# Substitutions in a nanobody against a DUF2007 protein

The target is a DUF2007 domain-containing protein from Thermithiobacillus.

Target sequence: MRKIYQAANLFEAQILRDRLEAAHLRAEVFNAHAHSAAGALPVTEIYPEVWILEDNDWDLALRVLGEYQAELQAGNQCERRCQKCGEMVPGNFASCWNCGTELAEDC

Starting nanobody, numbered sequentially along the chain: QVQLQESGGGLVQPGGSLRLSCAASGSIASMLLLGWYRQAPGKQRELVAAILIGGTTHYADSVKGRFTISRDNAKNTVYLQMNSLKPEDTAVYYCTAIEYGSNEDYWGQGTQVTVSS

Modelled complex:
């Protein structure tokens, strides 16, 4: 087994695991915190980890990770101006983060 | 701080439909991730559906083609349309969101969905 990713949150980790499994790459999430209604665990320095179970899957798993990260971050290299409120928004947002107005999808 | 409140759960027969709603106390337009989890008694919490920052949707294999996630930014509400419900869909459904930038996570208190003859 090899750790491929340390996620900032459980939600992000589980989407990546599902993407890996959809590509027929066996993966597990470790350090998944139970989010209970009663409280939060101390979160500093404890992050969910995504691990590949078969070492031979590593190169394919890195490709899946790269595609996933591009969905979350690659549009941040350009910005769009919201027509309603004038806020500059990262280009990968479908909606203005200030007022909620839907933006053109091109960057 | 954003608070999430689920509604629309209930008892339904197999093959039936429900629509879950998740009302946020603040803007959902700036969220990195929006979605739904579920937890059946004695089982681990599992991801059901998500909307990513760019508008792409994600579904667990067990619900693909039956469930649809959507959002209404003007109402600060996330929806889960659940069709062709099965007994295996019985769980408490939780709304969740991850804030862009801070990566702060928010969770609702959950709504019960029961699919039973």
């Amino acid at each position: 087994m090899r750790k491929i990713y340390q996620a900032a949150n459980l939600f992000e980790a589980q989407i990546l695991r599902d993407r890996l499994e959809a590509a027929h790459l066996r993966a597990e999430v470790f350090n998944a915190h139970a989010h209970s209604a009663a409280g939060a665990l101390p979160v500093t320095e404890i992050y969910p980890e995504v691990w590949i179970l078969e070492d031979n899957d590593w190169d394919l798993a890195l490709r899946v990770l790269g595609e996933y990260q591009a969905e979350l971050q690659a549009g941040n290299q350009c910005e769009r101006r919201c027509q309603k409120c004038g806020e500059m928004v990262p280009g990968n947002f479908a909606s203005c983060w200030n007022c909620g107005t839907e933006l053109a999808e091109d960057c | 701080q954003v608070q999430l409140q689920e509604s629309g759960g209930g008892l339904v027969q197999p093959g039936g439909s429900l629509r879950l709603s998740c009302a946020a106390s603040g803007s959902i337009a700036s969220m990195l991730l929006l979605g739904w989890y579920r937890q059946a008694p004695g089982k681990q919490r599992e991801l059901v559906a998500a909307i990513l920052i760019g508008g792409t949707t994600h579904y667990a294999d067990s619900v693909k083609g039956r469930f649809t996630i959507s959002r209404d930014n003007a109402k600060n509400t996330v929806y889960l349309q659940m069709n062709s419900l099965k007994p295996e869909d019985t769980a408490v459904y939780y709304c969740t969101a991850i804030e862009y930038g801070s990566n702060e996570d928010y969770w609702g208190q959950g709504t019960q969905v029961t699919v039973s003859s």

All structures and outcomes here come from computer predictions, and none is measured.

## 1. What does I53->V do?

In the binder's CDR2, I53 rests against target L72, N92 and F93. With valine, predicted binding is about the same. V53 loses L72 but forms a backbone hydrogen bond with target A94, perhaps an even trade. The starting design remains the parent.

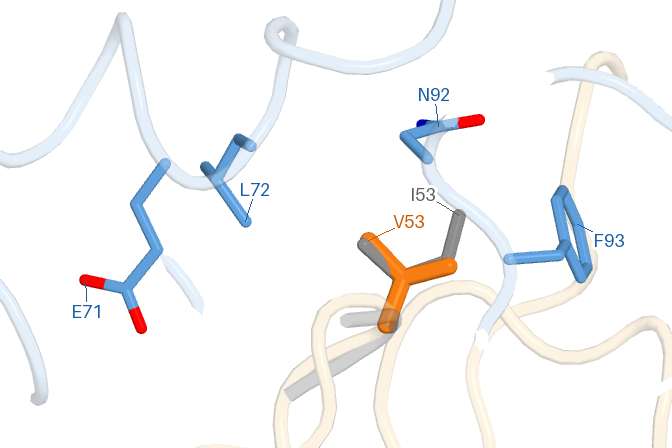
I53->V near target E71, L72, N92 and F93, with the old side chain gray, the new one orange and target residues blue. Dashes in these pictures mark polar contacts in a single prediction; only those that persist from model to model count as bonds in the text.

## 2. How does G54->L fare?

G54, in CDR2, makes a backbone hydrogen bond with target N92. Computed binding goes down, and the candidate is dropped. It has no reliable pose, but leucine may be too bulky for this spot.

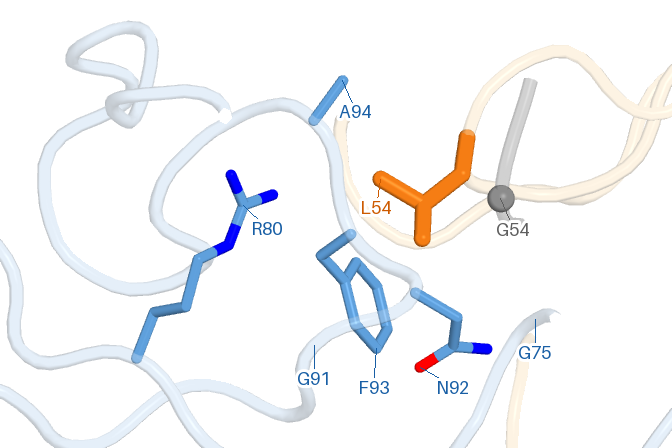
G54->L beside target G91, N92, F93 and A94.

## 3. Does L34->I matter?

CDR1's L34 only grazes target F11. Predicted binding hardly changes, so the parent stays. Isoleucine is just as peripheral, which probably makes the swap immaterial.

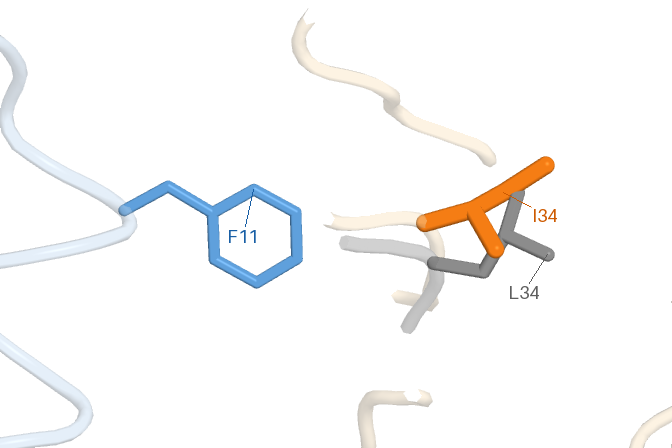
L34->I near target F11.

## 4. What follows from S30->D?

S30, in CDR1, lies against target W97. The substitution is predicted to diminish binding and is discarded. No dependable pose emerges, though aspartate may be costly to strip of water beside an aromatic ring.

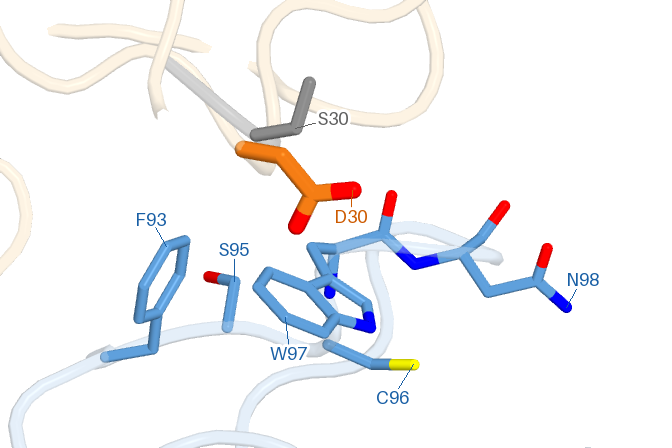
S30->D laid onto the parent's pose, near target F93, C96 and W97.

## 5. What is the effect of I98->T?

CDR3's I98 contacts target N9 and F11. Predicted binding is stronger, and this candidate becomes the parent. T98 gives up F11 and hydrogen-bonds to N9, whose amide probably suits a hydroxyl better than a hydrocarbon. Binder A50 and L52 also pick up target I15 and Y68, respectively.

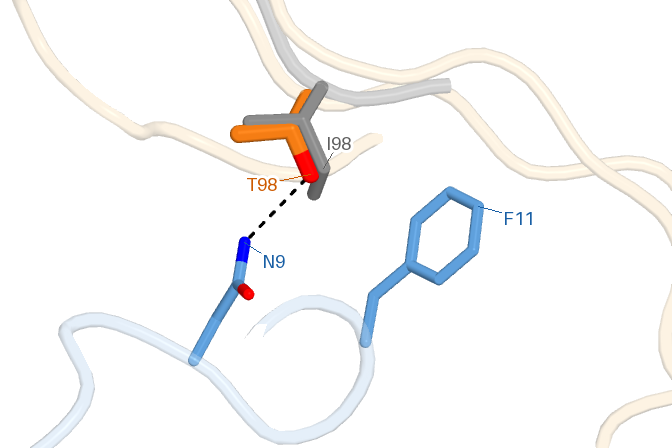
I98->T with target N9 and F11.

## 6. How do S30->F, H58->R and N103->V combine?

In the parent, S30 touches target W97, CDR2's H58 sits against target I15 and hydrogen-bonds to D18, and CDR3's N103 meets target A8. Computed binding goes down sharply, and the set is rejected. Without a trustworthy pose, the loss cannot be traced to any one substitution.

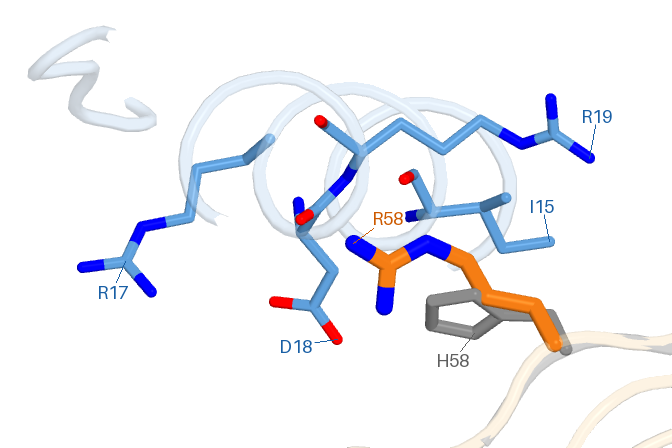
H58->R laid onto the parent's pose, near target I15, D18 and R19.

## 7. What does D105->E change?

D105, in CDR3, brushes target N9. Predicted binding holds level, and the parent is retained. The longer glutamate packs against N9, but binder L47 loses target I15 and binder Y100 loses target F93, possibly cancelling any gain.

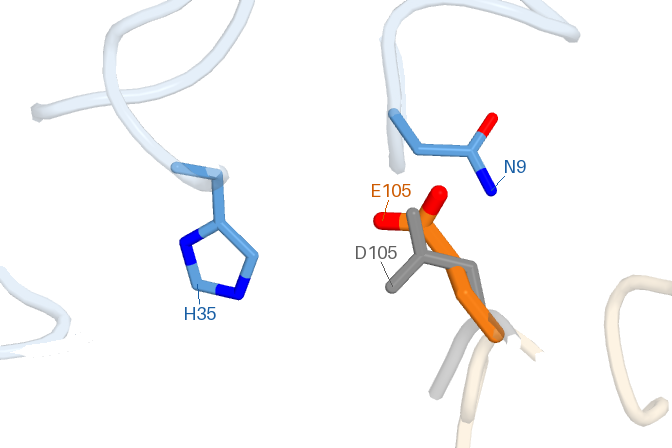
D105->E near target N9 and H35.

## 8. What comes of L34->I, A50->G and T56->S?

L34 skims target F11. In CDR2, A50 packs against target F11 and I15, while T56 lightly touches target R19 and E71. Computed binding is essentially unchanged, so none is kept.

In a shifted pose, S56 hydrogen-bonds to R19 and E71, G50 has little contact left, and binder H58 loses its bond to target D18. The gains and losses may balance.

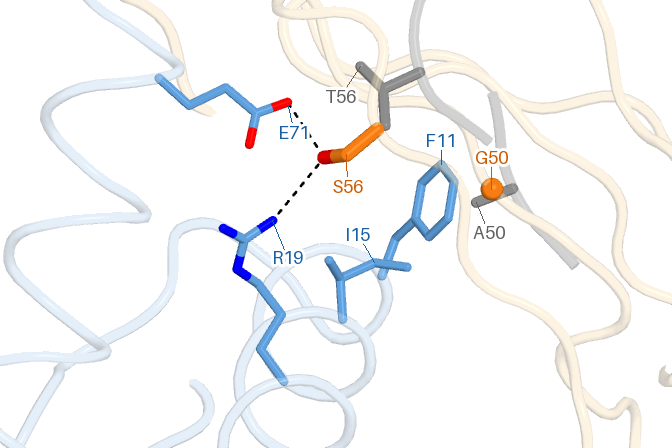
T56->S and A50->G with target F11, I15, R19 and E71.

## 9. What happens with S27->F, I53->V and G54->S?

CDR1's S27 just reaches target W97, I53 contacts target L72 and F93, and G54 now grazes target E71, N92 and A94. Together the substitutions are predicted to boost binding greatly, and all pass into the new parent.

F27 spreads across target W97, N98, C99 and G100, and V53 makes a backbone hydrogen bond with A94. S54 hydrogen-bonds to E71, as does binder T56. An aromatic ring covering the loop and hydroxyls meeting a carboxylate are both plausible gains. I53->V was neutral alone on an earlier parent, but the credit here cannot be divided.

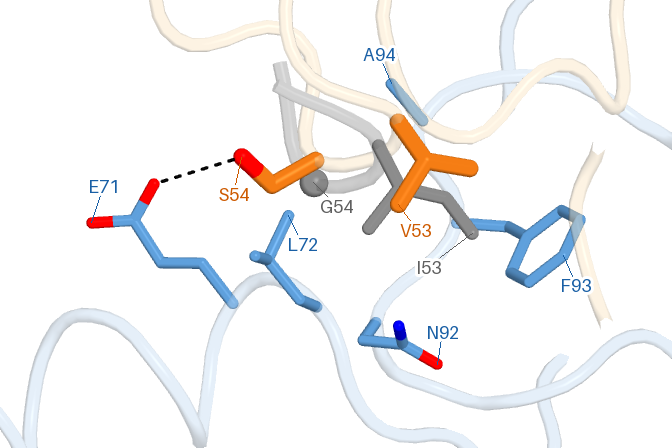
I53->V and G54->S among target E71, L72, N92, F93 and A94.

## 10. How do S30->R, L33->R and G55->P fare?

S30 adjoins target W97, CDR1's L33 nestles among target F11, E12 and I15, and CDR2's G55 lightly touches target A94. Predicted binding is far weaker, and the parent stands. The pose is too uncertain to interpret. Charge on a largely nonpolar patch or a proline constraining CDR2 could each contribute.

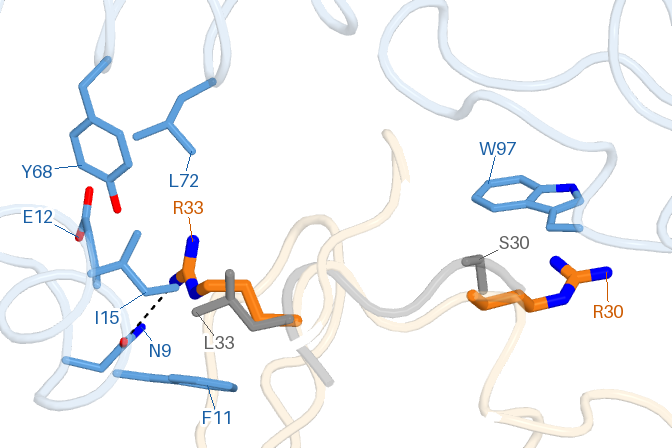
L33->R and S30->R near target F11, E12, I15 and W97.

## 11. What does L32->A do?

L32, in CDR1, leans on target L72. Computed binding goes down steeply, and the substitution is discarded. Alanine still reaches L72, but the pose shifts and binder F27 loses target N98, C99 and G100. Leucine's bulk probably acts as a prop that keeps CDR1 in position.

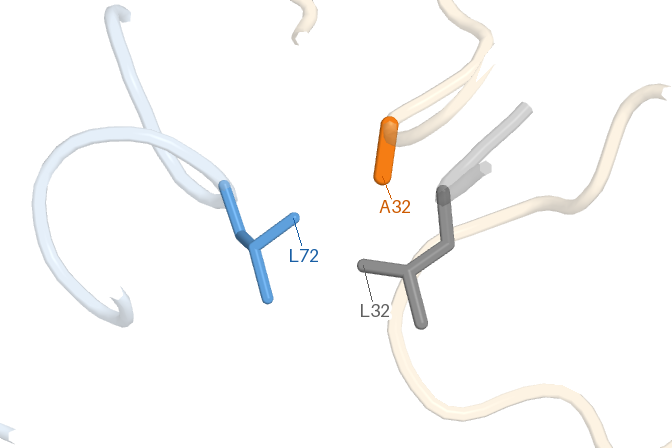
L32->A beside target L72.

## 12. What follows from G35->I, S54->T and H58->R?

CDR1's G35 grazes target F11, S54 hydrogen-bonds to target E71, and H58 contacts target I15 and D18. The combination is predicted to diminish binding greatly and is not kept.

The nanobody docks differently, with T54 bonding to target Q69 and R58 to the backbone of target I4. All three side chains grow and may no longer fit the original site, but none is tested alone.

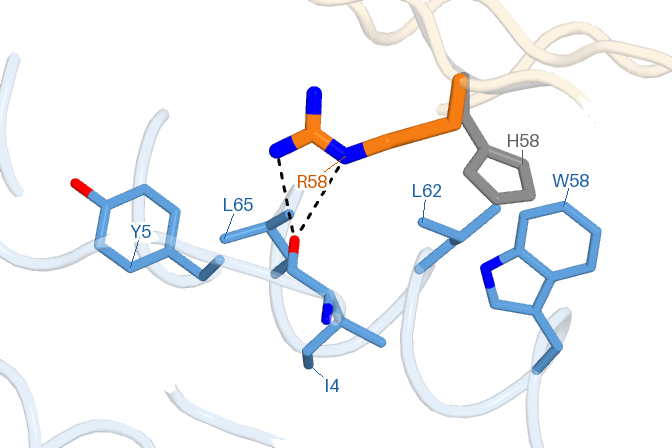
H58->R with the parent laid onto the new pose, near target I4, Y5 and L62.

## 13. How do S30->T, L33->K and G35->D combine?

S30 meets target W97, L33 packs against target F11, E12 and I15, and G35 lies at the edge of F11. Predicted binding is much weaker, leaving the parent in place.

The pose shifts and T30 has no steady contact. K33 forms a salt bridge with target D59 but sits near the like charge of target R63, while D35 lies near the equally negative D59. The nonpolar patch around F11 may be a poor home for the new charges.

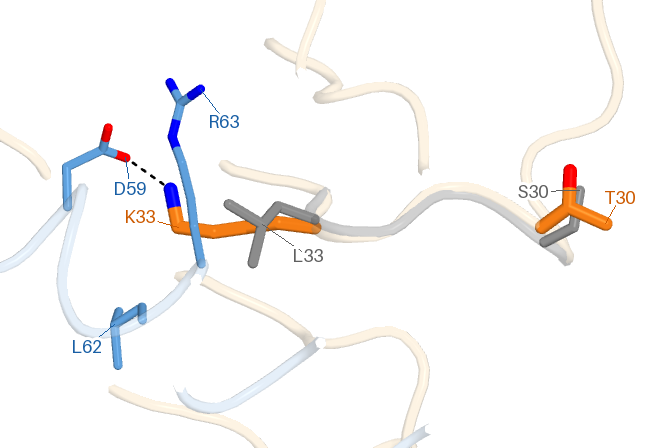
L33->K and S30->T with the parent laid onto the new pose, near target D59, L62 and R63.

## 14. What is the effect of T56->S alone?

T56 hydrogen-bonds to target E71. With serine, computed binding goes up, making this candidate the parent. S56 keeps the same bond, so the contacts do not explain the gain.

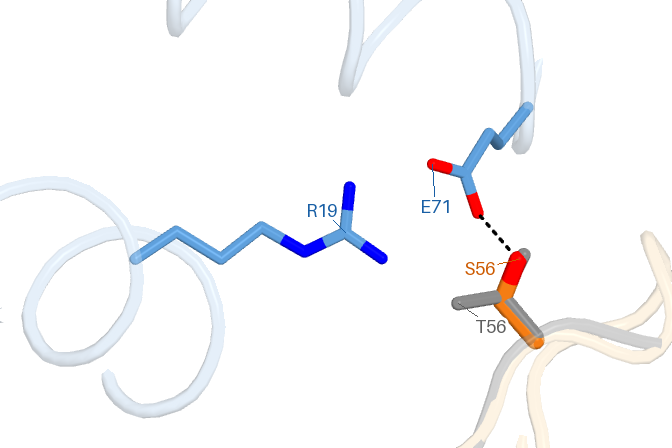
T56->S near target R19 and E71.

## 15. What does S56->K change?

S56 offers its hydroxyl to target E71. Predicted binding is weaker with lysine, and serine stays. K56 forms a salt bridge with E71, but binder S54 loses its hydrogen bond there. One flexible ion pair seems to be worth less than two short hydroxyl side chains sharing the carboxylate.

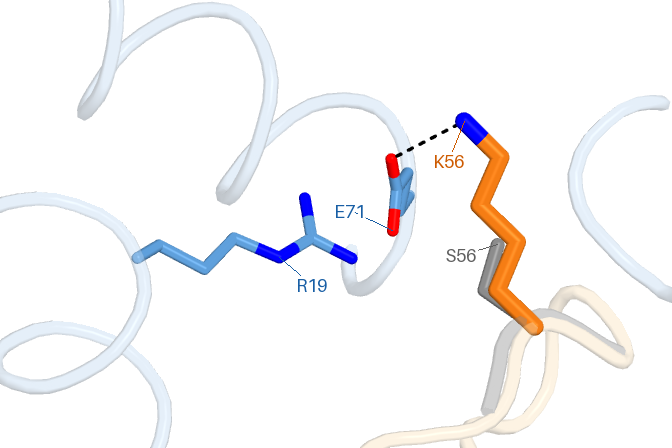
S56->K near target R19 and E71.

## 16. What comes of L34->M, T96->M and N103->W?

L34 brushes target F11, CDR3's T96 packs against it, and N103 touches target A8. Computed binding goes down markedly, and the candidate is set aside.

Both methionines keep their predecessors' contacts, and W103 adds target E12. However, binder F27 loses target N98 and C99, and binder V53 loses its backbone bond with target A94. The combined bulk may pry the nanobody away from that loop.

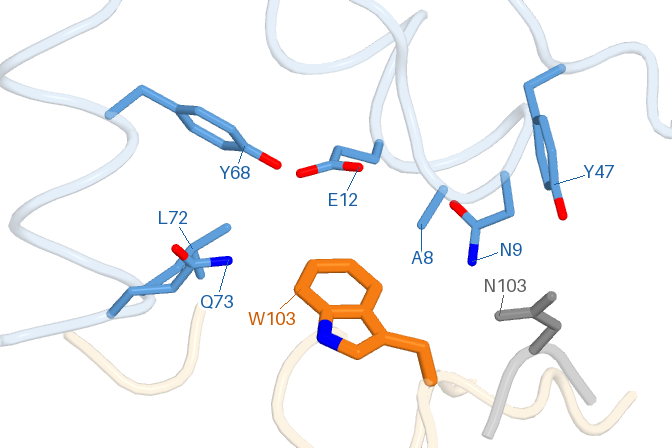
N103->W near target A8, N9 and E12.

## 17. What happens with F27->I, S54->H and D105->P?

F27 covers target W97 through G100, S54 hydrogen-bonds to target E71, and D105 now hydrogen-bonds to target N9. Predicted binding is far weaker, and the parent is retained. No credible pose results. Each substitution replaces a side chain engaged with the target, so any of them could be responsible.

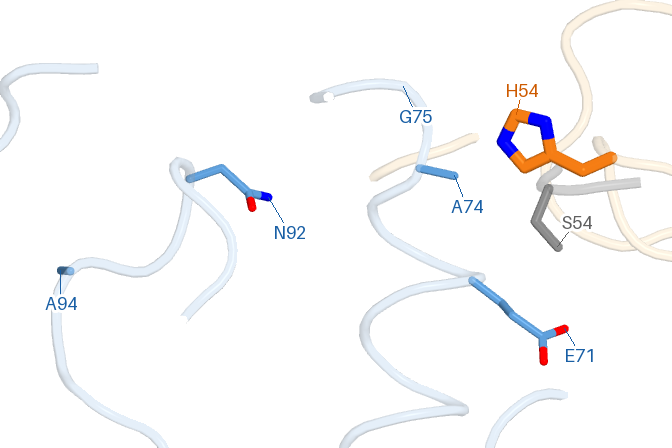
S54->H near target E71, N92 and A94.

## The best design

Candidate 14 is the best overall, carrying S27->F, I53->V, G54->S, T56->S and I98->T. Its predicted binding is far stronger than the starting design's, with moderate confidence in the modelled interface.

Final sequence: QVQLQESGGGLVQPGGSLRLSCAASGFIASMLLLGWYRQAPGKQRELVAAILVSGSTHYADSVKGRFTISRDNAKNTVYLQMNSLKPEDTAVYYCTATEYGSNEDYWGQGTQVTVSS

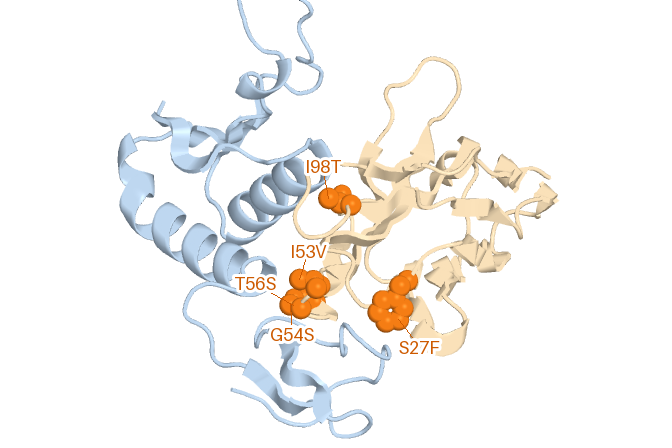
The final complex, with the target pale blue, the binder pale orange and side chains that differ from the start as orange spheres.

## What this target wants from a binder

The predictions favor nonpolar cover for target F11 and I15, supplied by binder L33, L47, A50 and L52, with a full-sized leucine at binder position 32 against target L72. On the target loop from F93 to G100, they favor a small S30, the V53 backbone bond and an aromatic F27, although F27's benefit appears only in combination.

Around these patches, they favor short hydrogen-bonding side chains: serines at binder positions 54 and 56 for target E71, and threonine at 98 for target N9. The model also retains bonds from binder Y37 to target Q14, binder H58 to target D18, and binder R71 and N73 to target S95.

The predictions argue against aspartate at binder position 30, alanine at 32, leucine at 54 and lysine at 56. Charges at 33 and arginine at 58 are also suspect, though they appear only in combinations. A new salt bridge or extra packing seems a poor bargain when it displaces contacts already in place.